# A nanobody against a bacterial BON domain-containing protein

An arginine projects from a helix of the target, a bacterial BON domain-containing protein, offering both a positive charge and a long nonpolar stalk. The site around it also took in neighboring strands and loops. The binder was a 125-residue nanobody with three binding loops, CDR1 to CDR3, numbered here sequentially rather than by an antibody scheme.

Target sequence: MLREDFFIQSNVRRILVRSHIDYSELTFGTVRGVVYLQGRLKILGAYSHGASIEDEELGARTLRSLELKIRGIPGVVDIKFQLVNWKKEKGQWTPTEKKE

Starting nanobody: QVQLVETGGGLVQAGGSLRLSCAASGRTFSINGMAWFRQAPGTEREFVALIYGDGNTEYADSVKGRFVISRDNDKNMAYLQMNSLKSEDTAIYYCGALEFQTLNPRLVLKLVAYWGQGTQVTVSS

Structure prediction before any mutation:
């Protein structure tokens, strides 16, 4: 593991902890400057009330904010989102699963 | 592939100390976290301690204040200093390696990609 990757990981952890998300099913790693986010990314409060357009819009905004913050970490080359509950198509984030 | 070898187990009296070591070899560049688990007969494997490459640590409540995890990234070693040992600490201690991180301690077991064979720790009264 490159020393820079450990530094990136520490900053990703800080960003995630400060985000208003439920990271209970989220994992992350950094390999040679590429940041991986895997699993489920849930928005705190949004999914406890059921599906709505506002919940989808809040989630998309949160994901865009996370992407920008992580790309701003010195040494980050790229971000690979490998989420099971979100996809990015034509620059837009949309849920991949029906609200439970 | 990564291989993990635990050493330092043994028999010790209650109140005593032991230091466990875990040596990683092979493709160690993929290791982000190193963890200790333990398993007593008839029980499930229990999380003990975890350390990531940046030094961030987590401990089970049952060992906080008594056990200290550390690592040497250059040597690909992890250590578990076990102090004030109790009979309930008796178990086989396993070293595990994680390729990714989690902020949820319940996921740590599922994230272990490689396991050692374990080392027996026995605490006598």
């Amino acid at each position: 593991m490159l020393r820079e990757d450990f530094f990136i990981q520490s900053n990703v952890r800080r960003i995630l902890v400060r985000s208003h998300i439920d990271y209970s099913e989220l994992t992350f790693g950094t390999v040679r400057g590429v940041v991986y986010l895997q699993g489920r990314l849930k928005i705190l409060g949004a999914y406890s009330h059921g599906a709505s357009i506002e919940d989808e819009e809040l989630g998309a905004r949160t994901l865009r904010s996370l992407e920008l913050k992580i790309r701003g970490i010195p040494g980050v080359v790229d971000i690979k989102f490998q989420l099971v509950n979100w996809k990015k198509e034509k620059g837009q984030w949309t849920p991949t699963e029906k609200k439970e | 592939q990564v291989q993990l070898v635990e050493t330092g187990g043994g028999l010790v009296q209650a109140g005593g100390s032991l230091r466990l070591s875990c040596a990683a070899s092979g493709r160690t560049f993929s290791i982000n976290g190193m963890a200790w688990f333990r398993q007593a007969p008839g029980t499930e494997r229990e999380f003990v301690a975890l350390i990531y490459g940046d030094g961030n640590t987590e401990y089970a409540d049952s060992v906080k204040g008594r056990f200290v995890i550390s690592r040497d990234n250059d040597k690909n070693m992890a250590y578990l200093q076990m102090n004030s040992l109790k009979s309930e600490d008796t178990a086989i201690y396993y070293c595990g390696a994680l390729e990714f991180q989690t902020l949820n301690p319940r996921l740590v077991l599922k994230l272990v990609a490689y396991w050692g064979q374990g080392t027996q720790v026995t605490v006598s009264s």

Every structure and binding outcome below came from computation, and none from experiment. Each candidate was built on the template, meaning the best design so far, and compared with it. Substitutions were always in the nanobody.

## Isoleucine in place of Thr102

Thr102, in CDR3, grazed the target's Leu26 and Thr27. Isoleucine was predicted to weaken the interaction, and was not kept. It lay against target Thr27, but nanobody Leu107 lost contact with target Glu25, so the extra bulk may have shifted the loop.

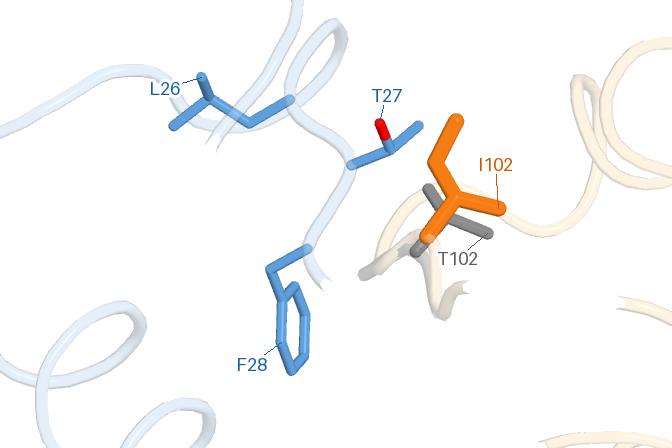
Isoleucine in place of Thr102 near target Leu26, Thr27 and Phe28, with the old side chain gray, the new one orange and target residues blue. Here and below, any dashes link polar atoms that lie close in one sampled model; some don't hold up in repeat predictions, and the text doesn't count them.

## Glycine in place of Asp54

Asp54, in CDR2, rested on the target's helical Ser10. The glycine variant's modelled grip neither tightened nor loosened, and the template stayed. Glycine only brushed target Phe6 and Ser10, suggesting that the aspartate had contributed little overall.

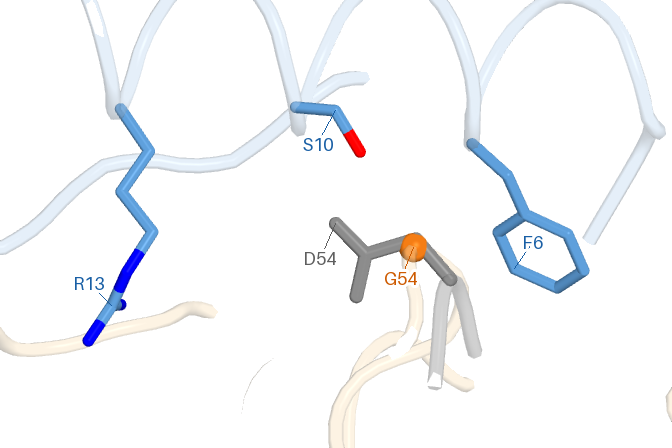
Glycine in place of Asp54 near target Phe6, Ser10 and Arg13.

## Tyrosine in place of Gly53

Gly53, in CDR2, made slight contact with target Phe6. With tyrosine, predicted binding held steady, and glycine remained. The ring met Phe6 and its side chain hydrogen-bonded to target Arg3, yet these added contacts brought no clear benefit.

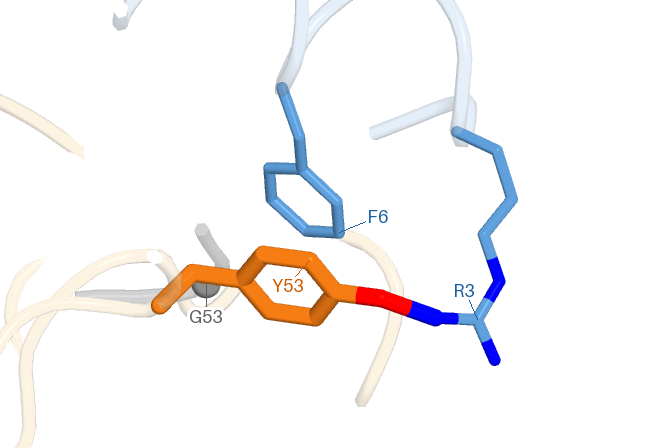
Tyrosine in place of Gly53 near target Arg3 and Phe6.

## Tyrosine in place of Gln101

Gln101, in CDR3, hydrogen-bonded to target Arg13 and lay against target Phe28, with which it also shared a backbone hydrogen bond. The prediction for tyrosine was a loss of affinity, so it was dropped. It kept the backbone bond and touched both residues, but lost the bond to Arg13. The ring was perhaps too bulky between helix and strand.

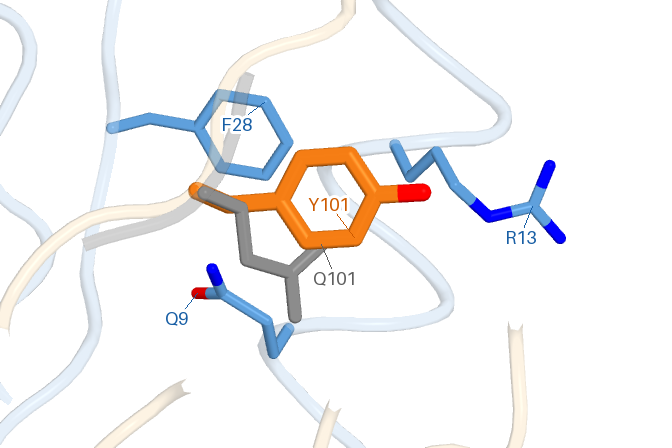
Tyrosine in place of Gln101 near target Gln9, Arg13 and Phe28.

## Threonine in place of Phe100 and valine in place of Thr102

In CDR3, Phe100 covered the target's Phe28, Gly29, Tyr36 and Gln38, while Thr102 skimmed target Leu26 and Thr27. The pair's computed effect on binding was strongly detrimental, and it was discarded. No reliable pose emerged, leaving the cause uncertain and neither substitution singled out.

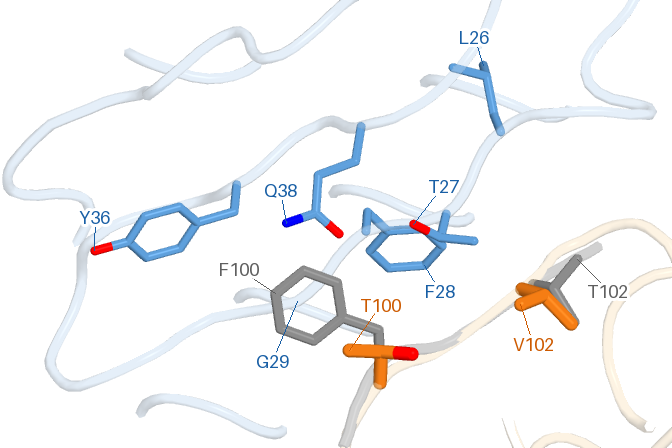
Threonine in place of Phe100 and valine in place of Thr102 near target Leu26 to Gly29, Tyr36 and Gln38.

## Methionine in place of Phe100

Phe100 still spanned the target's strand surface from Phe28 to Gln38. Methionine left the predicted interaction much as it was, and was not adopted. It contacted target Thr27, Phe28, Gly29 and Gln38, so a long flexible chain could apparently stand in for the ring.

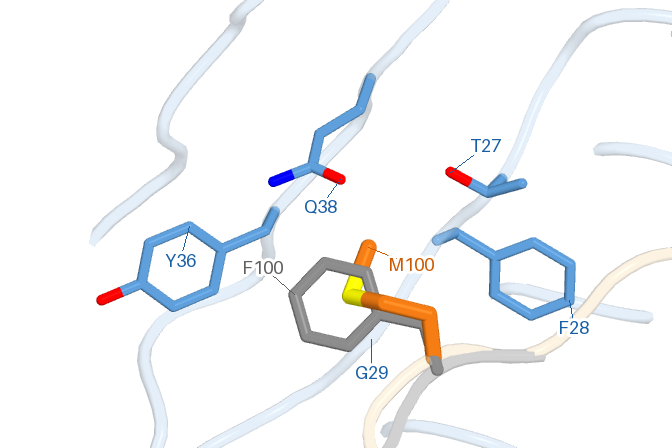
Methionine in place of Phe100 near target Thr27, Phe28, Gly29, Tyr36 and Gln38.

## Arginine in place of Phe100 and valine in place of Gln101

Phe100 lay across the same strands, and Gln101 linked target Arg13 and Phe28. This variant's modelled grip tightened, and it became the template.

Arg100 hydrogen-bonded to target Thr27 and Gln38, while Val101 kept the contact and backbone bond with Phe28. In CDR1, Asn32 gained a backbone hydrogen bond to target Gln9. Arginine's polar tip plausibly suited the polar strand residues, and valine generally favors an extended backbone, but neither was tested alone.

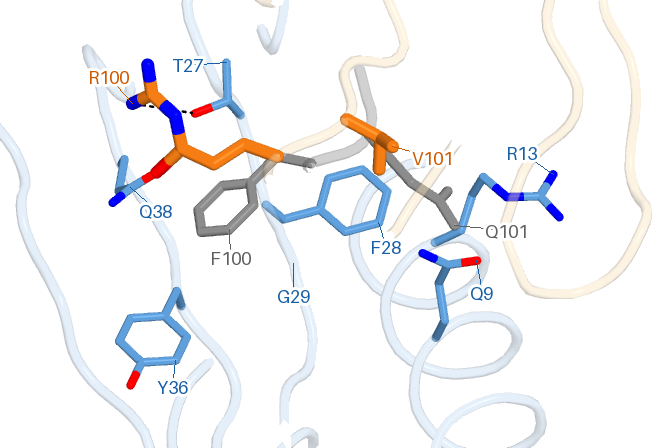
Arginine in place of Phe100 and valine in place of Gln101 near target Arg13, Thr27, Phe28 and Gln38.

## Leucine in place of Asp54 and phenylalanine in place of Leu107

Asp54 now hydrogen-bonded to target Gln9 and Ser10 and formed a salt bridge with target Arg13. Leu107, in CDR3, touched target Glu25. With both substitutions, predicted binding weakened sharply, and neither was kept. Phe107 still met Glu25, whereas Leu54 gave up the polar contacts for target Phe6 and Phe7. Leucine may have fitted the helix poorly, though either change could have been responsible.

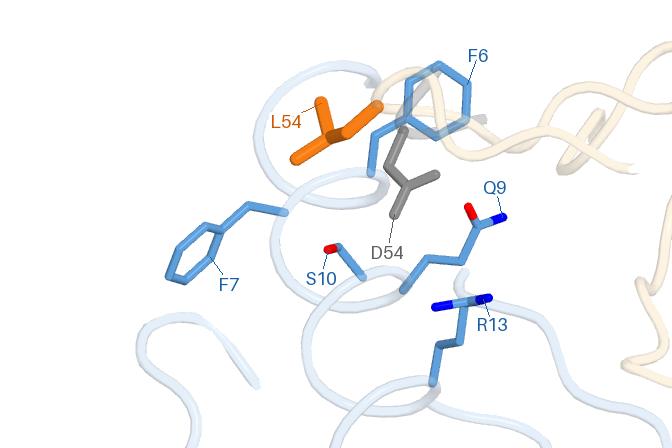
Leucine in place of Asp54 near target Phe6, Phe7, Gln9, Ser10 and Arg13.

## Isoleucine in place of Asn32

Asn32 touched target Met1 and Gly29 and hydrogen-bonded to target Gln9 and the backbone of target Thr30. Isoleucine brought a large predicted loss of affinity and was set aside. It contacted target Phe6 instead, and other CDR1 contacts disappeared. Losing the amide probably undid a link between the target's helix and strand.

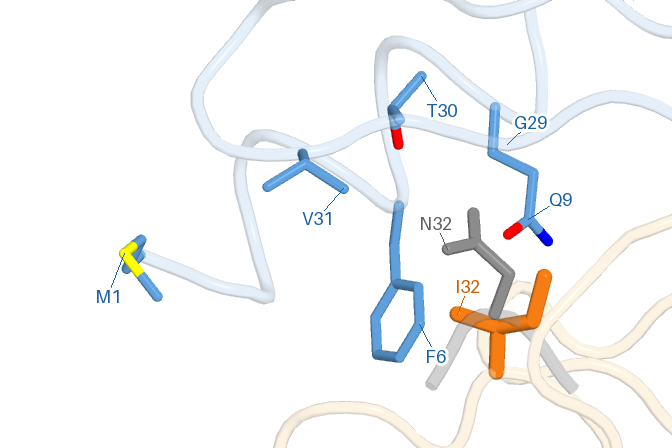
Isoleucine in place of Asn32 near target Met1, Phe6, Gln9, Gly29 and Thr30.

## Alanine in place of Asp54

Asp54 held its bonds to target Gln9, Ser10 and Arg13. The computed effect of alanine on binding was favorable, and this candidate became the template. Ala54 nestled against target Phe6, Gln9 and Ser10 and kept the backbone bond to Gln9, while nanobody Tyr52 gained contact with Gln9. A methyl group likely fitted closely without the cost of stripping water from a charge, making the salt bridge dispensable.

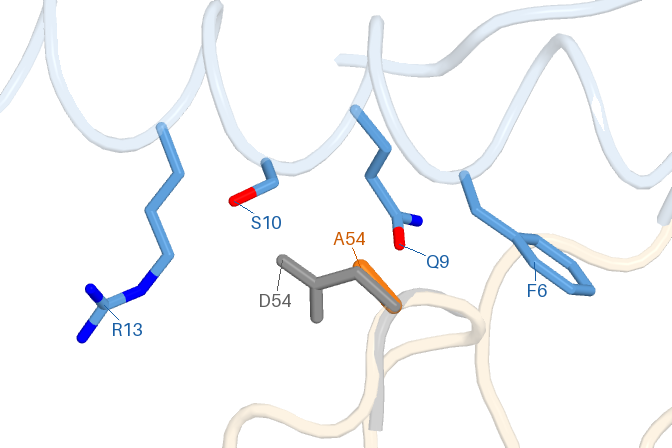
Alanine in place of Asp54 near target Phe6, Gln9, Ser10 and Arg13.

## Glutamine in place of Tyr52

Tyr52, in CDR2, leaned on target Gln9 and Arg13. Glutamine was predicted to weaken the interaction greatly, so tyrosine stayed. Gln52 hardly reached either residue, and Ala54's backbone bond moved from Gln9 to target Ser10. The broad ring had probably supported both long target side chains.

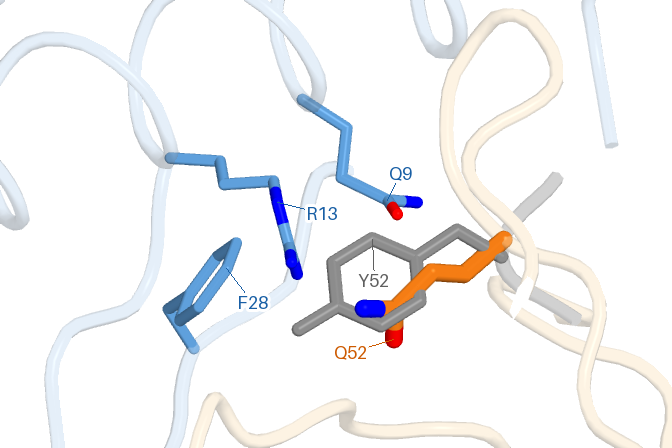
Glutamine in place of Tyr52 near target Gln9, Arg13 and Phe28.

## Phenylalanine in place of Gly53

Gly53 now made a backbone hydrogen bond to target Gln9. The phenylalanine variant's modelled grip loosened greatly, and it was dropped. No trustworthy pose was obtained, so any explanation was tentative. Since tyrosine had been tolerated in the starting design, the current template may have left less room here.

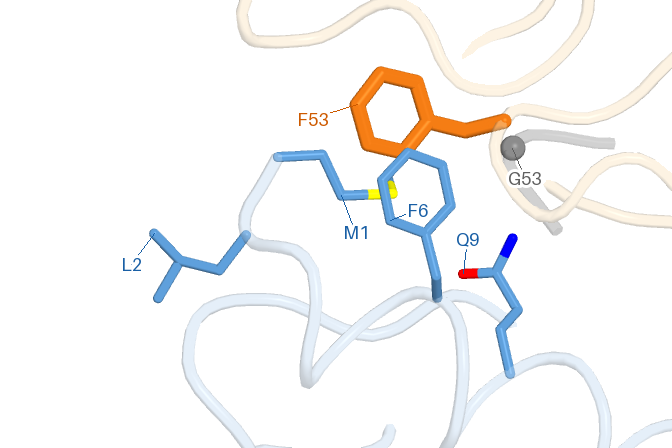
Phenylalanine in place of Gly53 near target Met1, Leu2, Phe6 and Gln9.

## Tyrosine in place of Glu58

Glu58, in CDR2, formed a salt bridge with target Arg13. With tyrosine, predicted binding weakened markedly, and glutamate was retained. The neutral ring only grazed Arg13. With Asp54 already gone, this substitution removed the arginine's remaining charge partner, a likely reason for the loss.

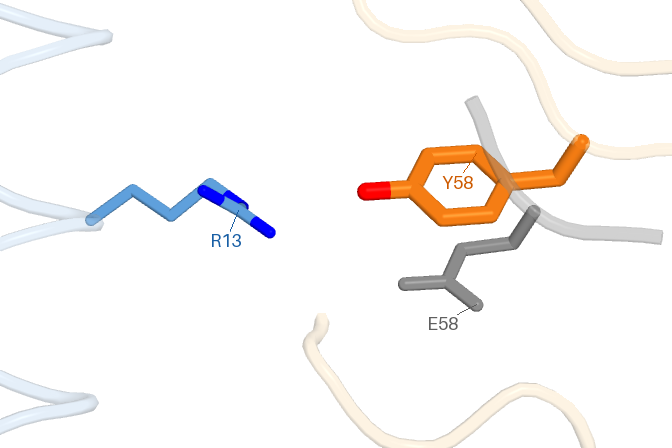
Tyrosine in place of Glu58 near target Arg13.

## Arginine in place of Tyr52

Tyr52 again lay against target Gln9 and Arg13. For arginine the prediction was a loss of affinity, and the template stood. Arg52 scarcely met Gln9, and nanobody Asn56 lost contact with Arg13. As with glutamine, the missing ring probably mattered, and like charges may also have repelled.

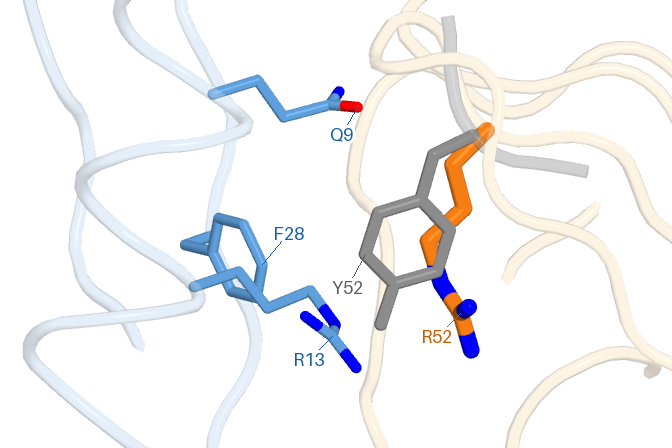
Arginine in place of Tyr52 near target Gln9, Arg13 and Phe28.

## Aspartate in place of Asn32

Asn32 bridged target Gln9 and the backbone of target Thr30. The computed effect of aspartate on binding was severely detrimental, and it was not kept. Its hydrogen bonds had the same partners, and only nanobody Tyr52's contact with Gln9 vanished, so contacts explained little. Burying a charge may have been costly.

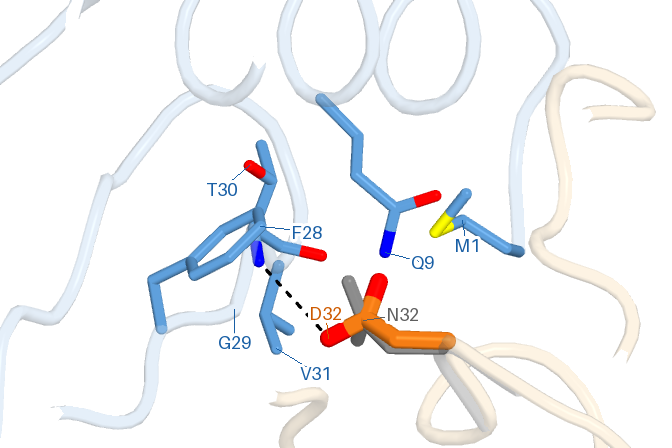
Aspartate in place of Asn32 near target Met1, Gln9, Gly29 and Thr30.

## Tyrosine in place of Ile31 and methionine in place of Tyr52

Ile31, in CDR1, brushed target Met1, while Tyr52 supported target Gln9 and Arg13. Together the substitutions were predicted to weaken the interaction greatly, and both were discarded. Tyr31 only skimmed target Met1 and Phe6, and Met52 made little contact with Gln9 or Arg13. This matched the other losses of the Tyr52 ring, although Tyr31 may have contributed.

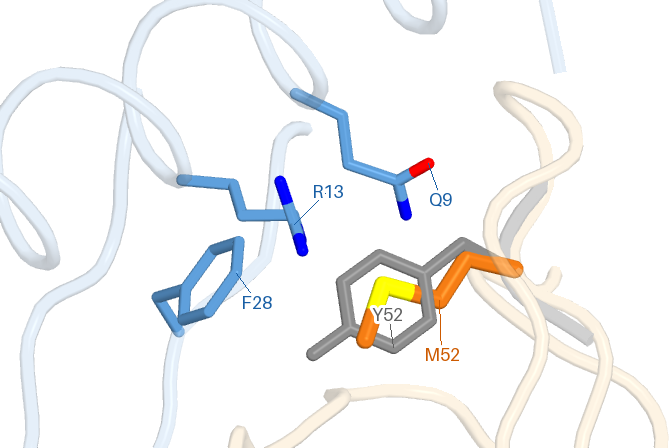
Methionine in place of Tyr52 near target Gln9, Arg13 and Phe28.

## Isoleucine in place of Leu111

Leu111, in CDR3, rested on target Thr27. The isoleucine variant's modelled grip tightened, and it became the template. Ile111 touched the same residue, and nanobody Asn32 lost contact with target Met1, so the contacts did not explain the gain. The different branching may have fitted the strand better.

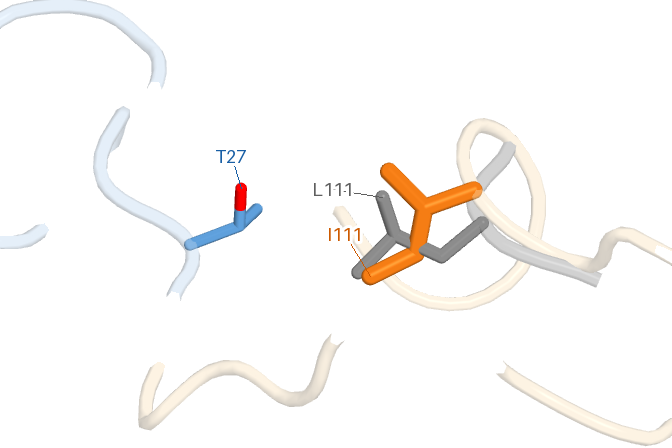
Isoleucine in place of Leu111 near target Thr27.

## What this target wants from a binder

That candidate was the best overall. It carried Ala54, Arg100, Val101 and Ile111, had a confidently modelled interface, and was predicted to bind far better than the starting nanobody.

Final nanobody: QVQLVETGGGLVQAGGSLRLSCAASGRTFSINGMAWFRQAPGTEREFVALIYGAGNTEYADSVKGRFVISRDNDKNMAYLQMNSLKSEDTAIYYCGALERVTLNPRLVLKIVAYWGQGTQVTVSS

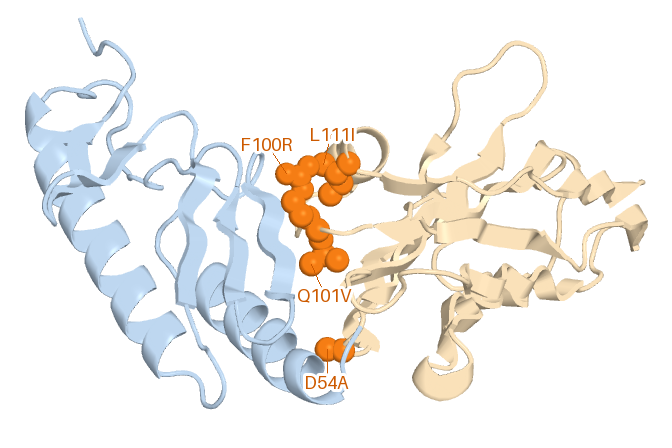
The whole final complex, with the target pale blue, the nanobody pale orange and side chains that differ from the start as orange spheres.

Along the target's helix, the predictions favored a neutral amide at nanobody position 32 to bridge target Gln9 and Thr30, a tyrosine ring at 52 against Gln9 and Arg13, and glutamate at 58 to pair with Arg13. They also favored small residues close to the helix, with glycine at 53 and alanine at 54.

Along the strands, they favored Arg100 and Val101 together, providing a polar tip for target Gln38 and a compact residue with a backbone bond to target Phe28. Thr102 bonded to the backbone of target Leu26, and isoleucine was preferred to leucine at 111, against target Thr27.

The predictions argued against a nonpolar or acidic residue at 32, giving up the ring at 52 or the charge at 58, and adding bulk at 101, at 102 or, in the later template, at 53.